The starting design is a 75-residue minibinder that lays its second and third helices against cysteine-rich protein 1 from Ecdysozoa. All structures and outcomes here are computed predictions, with no experimental test behind them.

Target sequence: MPFKPVEHPKCPKCGKSVYAAEEMNAGGYKWHKFCFKCELCNKLLDSTNVAPHEAELYCKQCHGRKFGPKGVGFGLDLPINEFQMESTDDSGSIHSTNQSNS

Starting design: SNLYEIYRLMRRAVAENASKFEPEVVEFLNEVLDLTKMAIDVGFSKREIRELLEGYKQEGAEEAIEILLEVFDAN

The predicted pose of the binder on its target:
């Protein structure tokens, strides 16, 4: 039988074919093992520590910071689900390492 | 051994053996090498790279991948 290389799914990170040897599954997509890394900290991930969001991957720590209800070191009683947008504007503060409010 | 040197040697081996294979197989080997370089770039170990190369073996491409493994294992 002739060779059939390009019938594999494409990795959302790099757009190249994903072969069985490197295949990782997350967020409904197939990824290369070496593309299976956090979008924020570049840490290589595996199935035990990945937190997908749409076509992107995050480690659980970064995912929680960016998308979680608790921001960096603050109370949970605000209506954080829908109204956290203003926390990205406050990038001059020195008190709490700046702008990591997600 | 330097993984980037091994990568370059494997790339050369594909070029030297290209006439033995159909163009589609050569294209596959070049994609495998592109993927291998990406793995080296993110810090995969020599053992992890070898595991990837071994796993790229698939029906119709086993002989082609063996060429890469021969270069890899010799260095």
């Amino acid at each position: 039988m002739p060779f059939k290389p390009v019938e594999h799914p494409k990795c959302p990170k790099c757009g190249k074919s994903v072969y069985a040897a490197e295949e990782m599954n997350a967020g409904g997509y197939k990824w290369h093992k070496f593309c299976f890394k956090c979008e924020l900290c570049n840490k290589l991930l595996d199935s035990t520590n990945v937190a997908p969001h749409e076509a992107e991957l995050y480690c659980k720590q970064c995912h929680g910071r960016k998308f979680g209800p608790k921001g960096v070191g603050f109370g949970l009683d605000l209506p954080i689900n829908e109204f956290q947008m203003e926390s990205t504007d406050d990038s001059g503060s020195i008190h709490s390492t700046n702008q990591s409010n997600s | 051994s330097n993984l980037y040197e091994i990568y370059r040697l494997m790339r050369r081996a594909v070029a030297e053996n290209a006439s033995k294979f159909e163009p589609e197989v050569v294209e596959f080997l070049n994609e495998v090498l592109d993927l291998t370089k990406m793995a080296i770039d993110v810090g995969f170990s020599k053992r992890e790279i070898r595991e990837l190369l071994e796993g790229y073996k698939q029906e119709g491409a086993e002989e082609a991948i063996e060429i890469l493994l021969e270069v890899f294992d010799a260095n």

At one end of the interface, binder V25, F28, Q58 and A61 gather around target F3. In the middle, binder F28, E31, L35 and Y56 meet target Y19, while binder L52 and Y56 lie against target E22. At the other end, binder L35, M38, A39, V42 and F44 surround target F34.

## Trial 1

The mutations are E31Q, G55S and A61E. Binder E31 hydrogen-bonds to target Y19 and the S17 backbone, G55 grazes target A21, and A61 rests on target F3. The variant is predicted to bind more weakly than the start, which remains the running best. It has no reliable pose, so contacts cannot explain the loss.

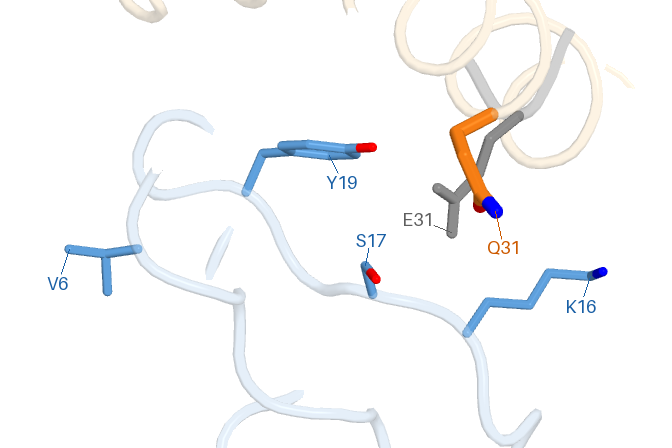
E31Q beside target V6, K16, S17 and Y19, with the old side chain gray, the new one orange and target residues blue. Only one of the repeated predictions is pictured each time, with dashes for its possible hydrogen bonds; the description keeps to bonds found in a majority of the models.

## Trial 2

L52T puts a smaller, polar residue in place of a helix 3 leucine that lies against target E22. The design is predicted to bind much more tightly and becomes the running best. T52 only brushes target A21 and E22. Threonine may suit the edge of a charged patch in this setting, but such light contacts do not explain so large a gain.

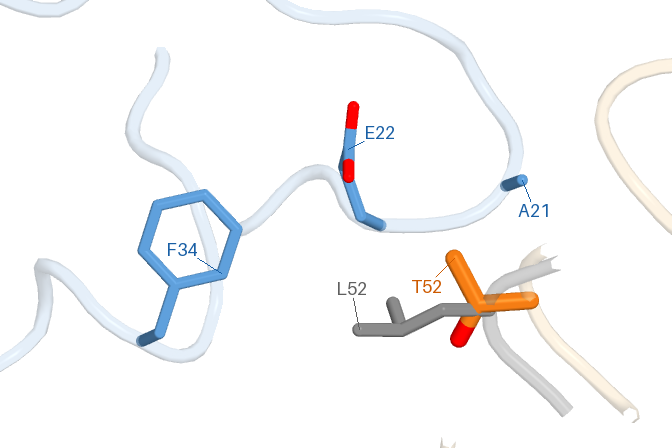
L52T near target A21, E22 and F34.

## Trial 3

This trial combines L35R, M38Y and E59R. On helix 2, L35 touches target K16, Y19, H32 and F34, and M38 touches target C14, K16 and F34. On helix 3, E59 hydrogen-bonds to target H8 and leans on target Y19. The combination is predicted to bind much more weakly than the running best, and its placement is uncertain. Crowding at binder position 38 or charge reversal at 59 could contribute, but no mutation is isolated.

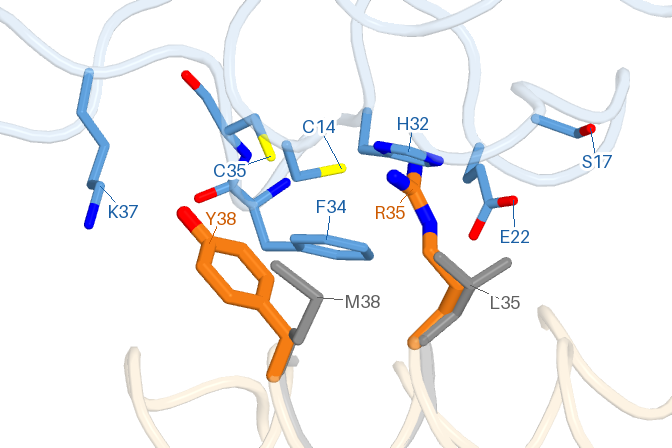
L35R and M38Y laid onto the earlier design's pose, near target C14, S17, E22, H32 and F34.

## Trial 4

E24V, Y56E and E59D come together. Binder E24 sits against target F3 and P5, and E59 reaches target H8 and Y19. Binder Y56 covers target Y19, A21 and E22, hydrogen-bonding to the last. Predicted binding is far weaker, with no dependable pose. Y56E swaps an aromatic hydrogen-bond donor for a negative charge beside target E22, so repulsion is one plausible cause.

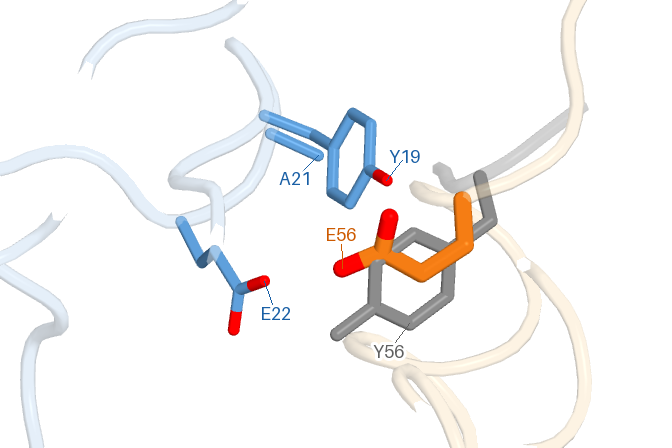
Y56E with target Y19, A21 and E22.

## Trial 5

The mutations are F28R, D34A and A61S. Binder F28 spans target F3 and Y19, D34 forms a salt bridge with target K16, and A61 touches target F3 from a loop. This variant is predicted to bind much more weakly and cannot be placed reliably. Losing the aromatic packing, the salt bridge or both may be responsible.

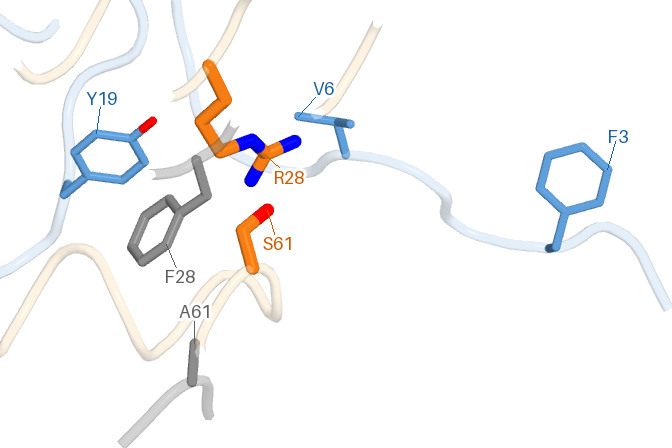
F28R and A61S near target F3, V6 and Y19.

## Trial 6

M38Y, Y56L and A61S alter residues that touch, respectively, target C14, K16 and F34; target Y19, A21 and E22; and target F3. The design is predicted to bind far more weakly. No clear pose emerges. Leucine cannot make the tyrosine's hydrogen bond to target E22, which may matter, though the other mutations could share the blame.

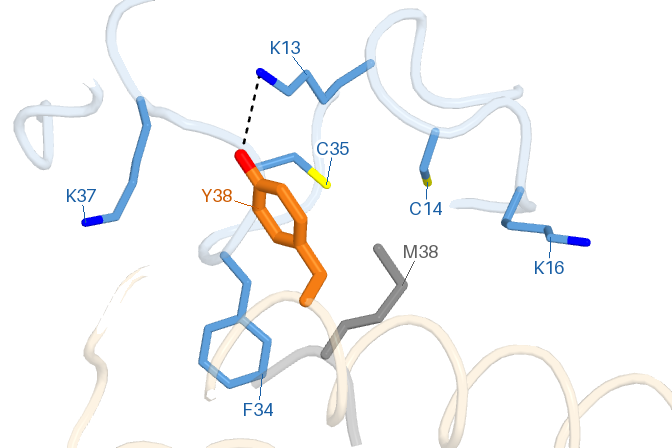
M38Y among target K13, C14, K16, F34, C35 and K37.

## Trial 7

T52W, Y56I and Q58E all fall on helix 3. In the running best, T52 brushes target A21 and E22, Y56 engages target Y19, A21 and E22, and Q58 only grazes target A20 and A21. Binding is predicted to be much weaker.

W52 lies against target E22 and hydrogen-bonds to it, but I56 keeps only target Y19, and E58 has no lasting contact. Binder D34 gains packing against target K16, while binder E31 and L35 lose theirs against target Y19. The new contacts apparently cannot offset the thinner cover around that tyrosine.

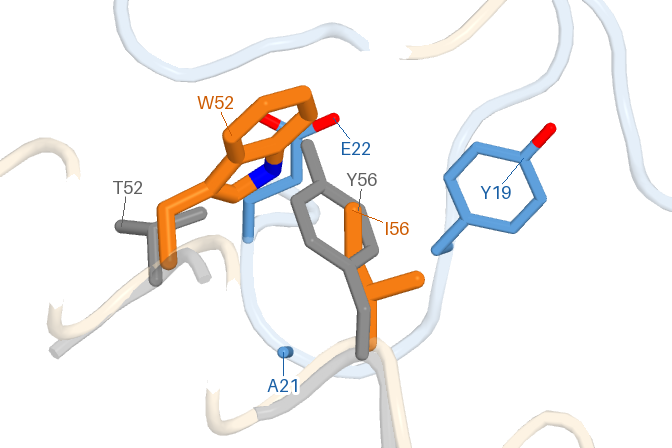
Y56I and T52W beside target Y19, A21 and E22.

## Trial 8

Next come F28M, A39Y and Q58M. Binder F28 contacts target F3 and Y19, A39 sits against target F34, and Q58 skims target A20 and A21. The variant is predicted to bind much more weakly, with no trustworthy pose. Tyrosine may be too large for the alanine's space, and methionine may be a poor substitute for a flat ring.

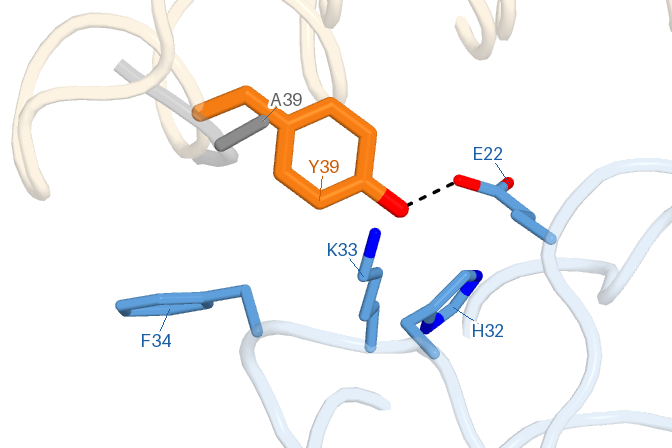
A39Y near target E22, H32, K33 and F34.

## Trial 9

F28V alone shrinks the helix 2 side chain that spans target F3 and Y19. With this single mutation, the design is predicted to bind far more weakly. Its pose is unresolved, but valine is probably too short to bridge the target's rings.

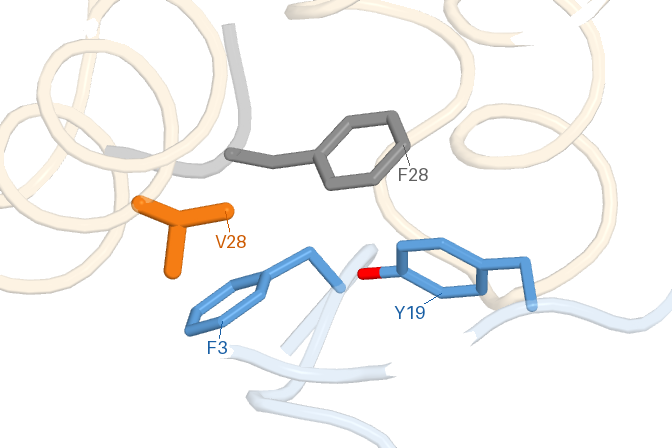
F28V with target F3 and Y19.

## Trial 10

The mutations are E24L, G55M and E59H. Binder E24 touches target F3 and P5, G55 grazes target A21, and E59 meets target Y19 and hydrogen-bonds to target H8. The result is predicted to bind much more weakly and has no settled placement. Added bulk at the glycine or loss of the carboxylate near target H8 could each play a part.

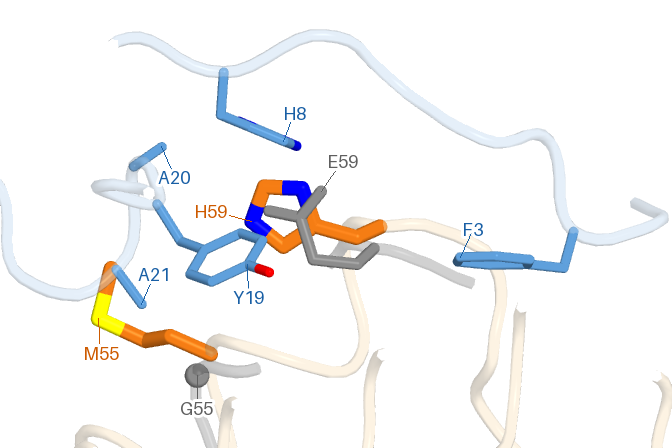
E59H and G55M near target F3, H8, Y19, A20 and A21.

## Trial 11

E27D and L35R are joined by T52L, which restores the starting leucine. Binder E27 has no steady partner on the target, L35 touches target K16, Y19, H32 and F34, and T52 brushes target A21 and E22. The design is predicted to bind more tightly, and all three mutations pass into the new running best.

R35 still lies against target Y19 and F34, and adds a salt bridge to target E22 and hydrogen bonds to target H32 and the S17 backbone. L52 again rests on target E22. Elsewhere, binder V42 reaches target L44 and E59 hydrogen-bonds to the target A20 backbone, while binder E31 loses its bond to target S17 and M38 leaves target C14 and K16.

Arginine seems suited to this spot, with a nonpolar stem for the rings and a charged tip for the polar groups. It is not isolated here, however, and it was also part of the large loss in trial 3, so any benefit likely depends on its neighbors.

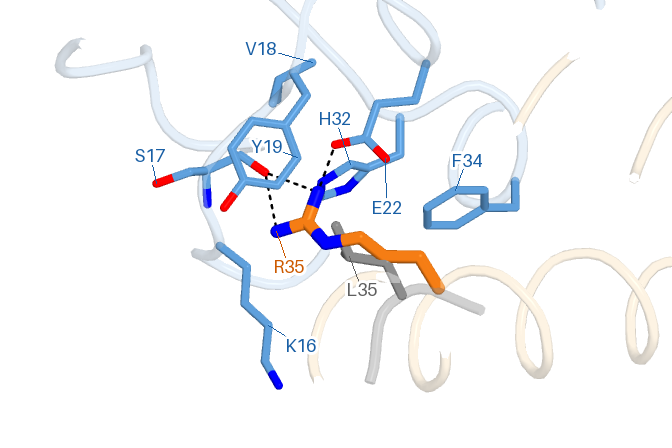
L35R among target K16, S17, V18, Y19, E22, H32 and F34.

## Trial 12

The binder receives E22P, R35L and K37E. Its own E22, in a loop, grazes target P2 and F3, and its K37 has no steady target contact. R35 bonds to target S17, E22 and H32. This variant is predicted to bind much more weakly than the new running best.

L35 resumes its earlier packing, binder E31 regains target S17, and D34 pairs with target K16, but E59 loses the target A20 backbone. Neither P22 nor E37 holds a target contact. Losing the arginine's polar network is the likeliest cause, although the proline or the charge reversal could act indirectly.

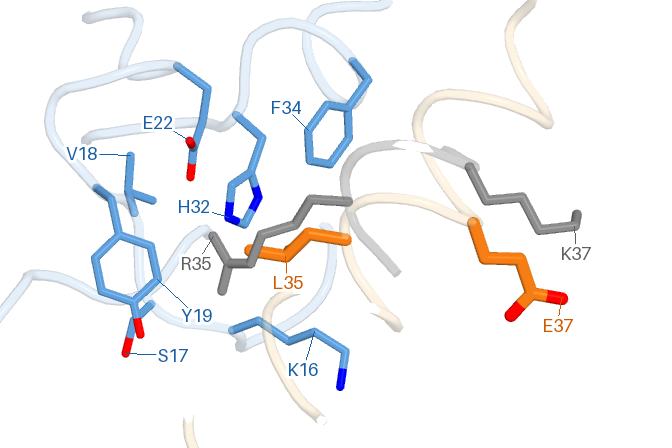
R35L and K37E with target K16, S17, Y19, E22, H32 and F34.

## Trial 13

Y56G removes the side chain that covers target Y19 and hydrogen-bonds to target E22. Predicted binding is far weaker, and the binder cannot be positioned with confidence. Glycine probably leaves a gap in the middle of the interface and may also loosen helix 3.

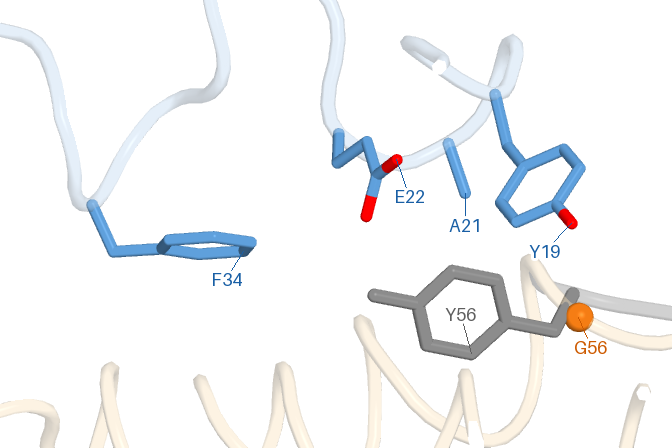
Y56G laid onto the earlier design's pose, beside target Y19, A21, E22 and F34.

## Trial 14

This trial makes R35M, F44Y and L52I. Binder R35 bonds to target S17, E22 and H32, loop residue F44 touches target K33, F34 and L44, and L52 rests on target E22. The design is predicted to bind much more weakly, with no reliable pose. Methionine offers a long stem without a charged tip, which may explain part of the loss.

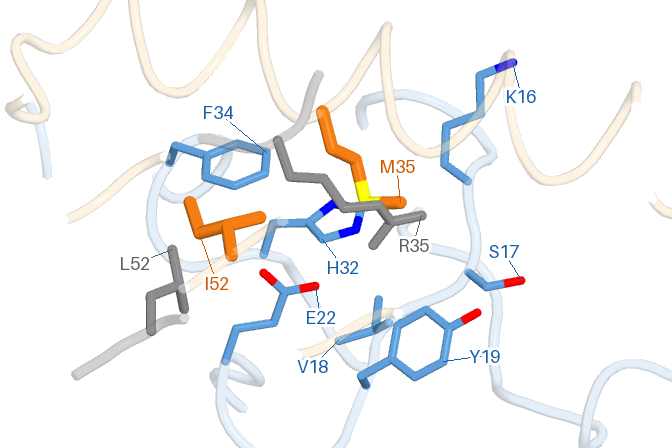
R35M and L52I near target S17, Y19, E22, H32 and F34.

## Trial 15

F28I puts a branched aliphatic side chain where the ring meets target F3 and Y19. The variant is predicted to bind far more weakly. I28 makes no lasting target contact, binder V25 loses target F3, and E31 loses target Y19, although E59 picks up target F3. As with valine, hydrophobicity alone seems insufficient without the ring's reach and shape.

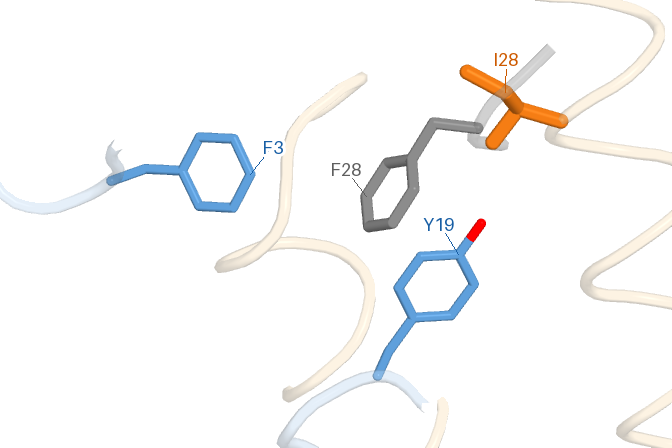
F28I beside target F3 and Y19.

## Trial 16

E31V replaces a helix 2 glutamate that lies against target Y19 and hydrogen-bonds to it. The design is predicted to bind about as tightly, and the running best keeps E31. V31 still touches target Y19, while binder R35 gains packing against target H32 and A39 loses target F34. The glutamate's hydrogen bond therefore appears dispensable in this design.

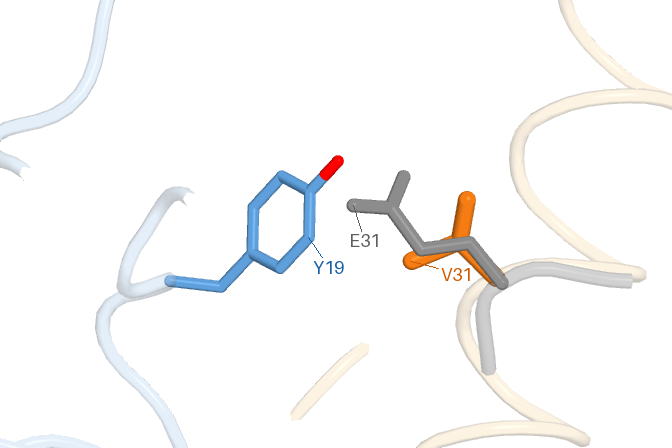
E31V next to target Y19.

## Trial 17

L52Q puts a polar amide where leucine rests on target E22. The variant is predicted to bind much more weakly. Q52 only skims target A21, E22 and F34, and binder E59 loses its bond to the target A20 backbone. Threonine was also polar and made only light contact, yet helped in trial 2, so neither polarity nor lost packing explains this alone. The preference may depend on whether the binder carries R35.

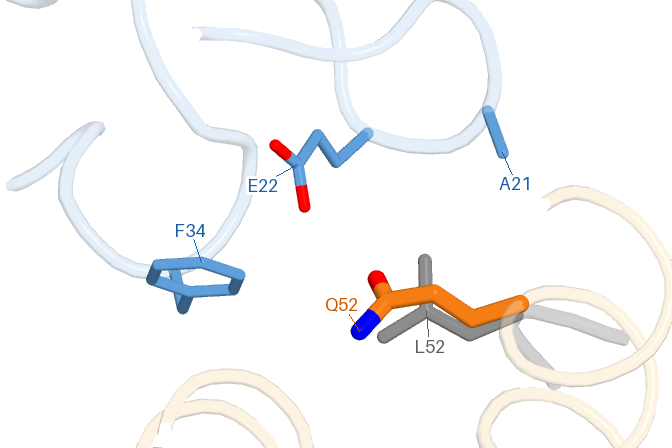
L52Q near target A21, E22 and F34.

## Trial 18

The mutations are M38F, E59L and A61Y. Binder M38 touches target F34, A61 touches target F3, and E59 leans on target Y19 while hydrogen-bonding to target H8 and the A20 backbone. The combination is predicted to bind far more weakly, and its pose is uncertain. Leucine cannot supply those hydrogen bonds, and the new rings may crowd the ends of the interface.

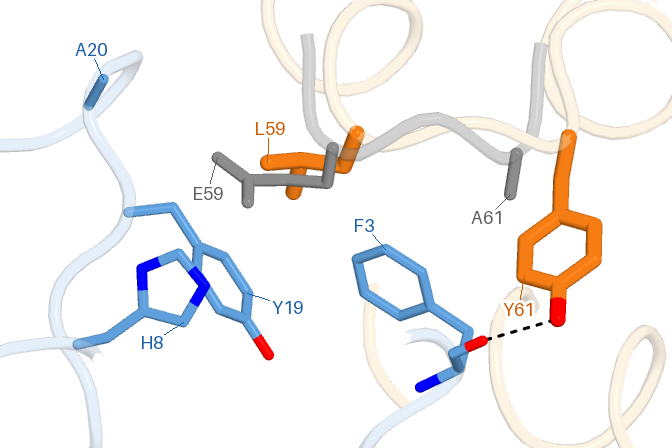
E59L and A61Y with target F3, H8, Y19 and A20.

## The overall best and what the target favors

The overall best comes from trial 11. It differs from the start only by E27D and L35R, and is predicted to bind much more tightly.

Final design: SNLYEIYRLMRRAVAENASKFEPEVVDFLNEVLDRTKMAIDVGFSKREIRELLEGYKQEGAEEAIEILLEVFDAN

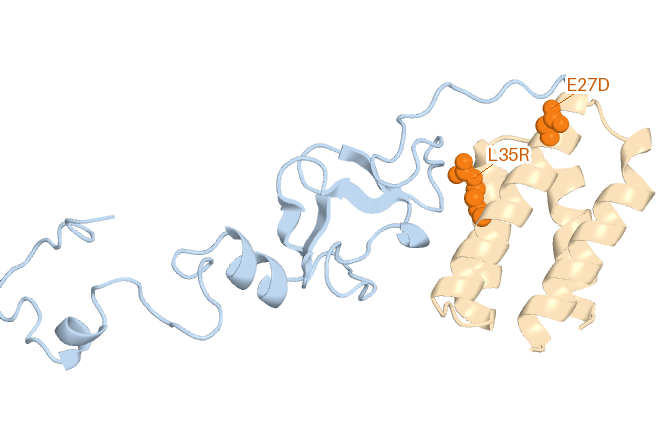
The whole final complex, with the target pale blue, the binder pale orange and the side chains that differ from the start as orange spheres.

The predictions favor a binder that covers target F3, Y19 and F34 while satisfying the polar groups between them. Single mutations give the clearest support to binder F28, an aromatic bridge between target F3 and Y19, and to Y56, whose ring meets target Y19 and whose hydroxyl can bond to target E22. Combined mutations point to arginine at binder position 35, linking target S17, E22 and H32, and more tentatively to glutamate at 59, facing target H8 and A20.

Nonpolar binder residues complete the site: V25 and A61 at target F3, and M38, A39, V42 and F44 around target F34. Binder position 31 tolerates valine. Position 52 appears to depend on context, with threonine favored over leucine alongside L35, and leucine over glutamine alongside R35.

The predictions argue against removing the rings at binder positions 28 and 56 or giving up the arginine at 35. Variants with new aromatic side chains at 38, 39, 52 or 61 also fare poorly, though each carries other mutations too.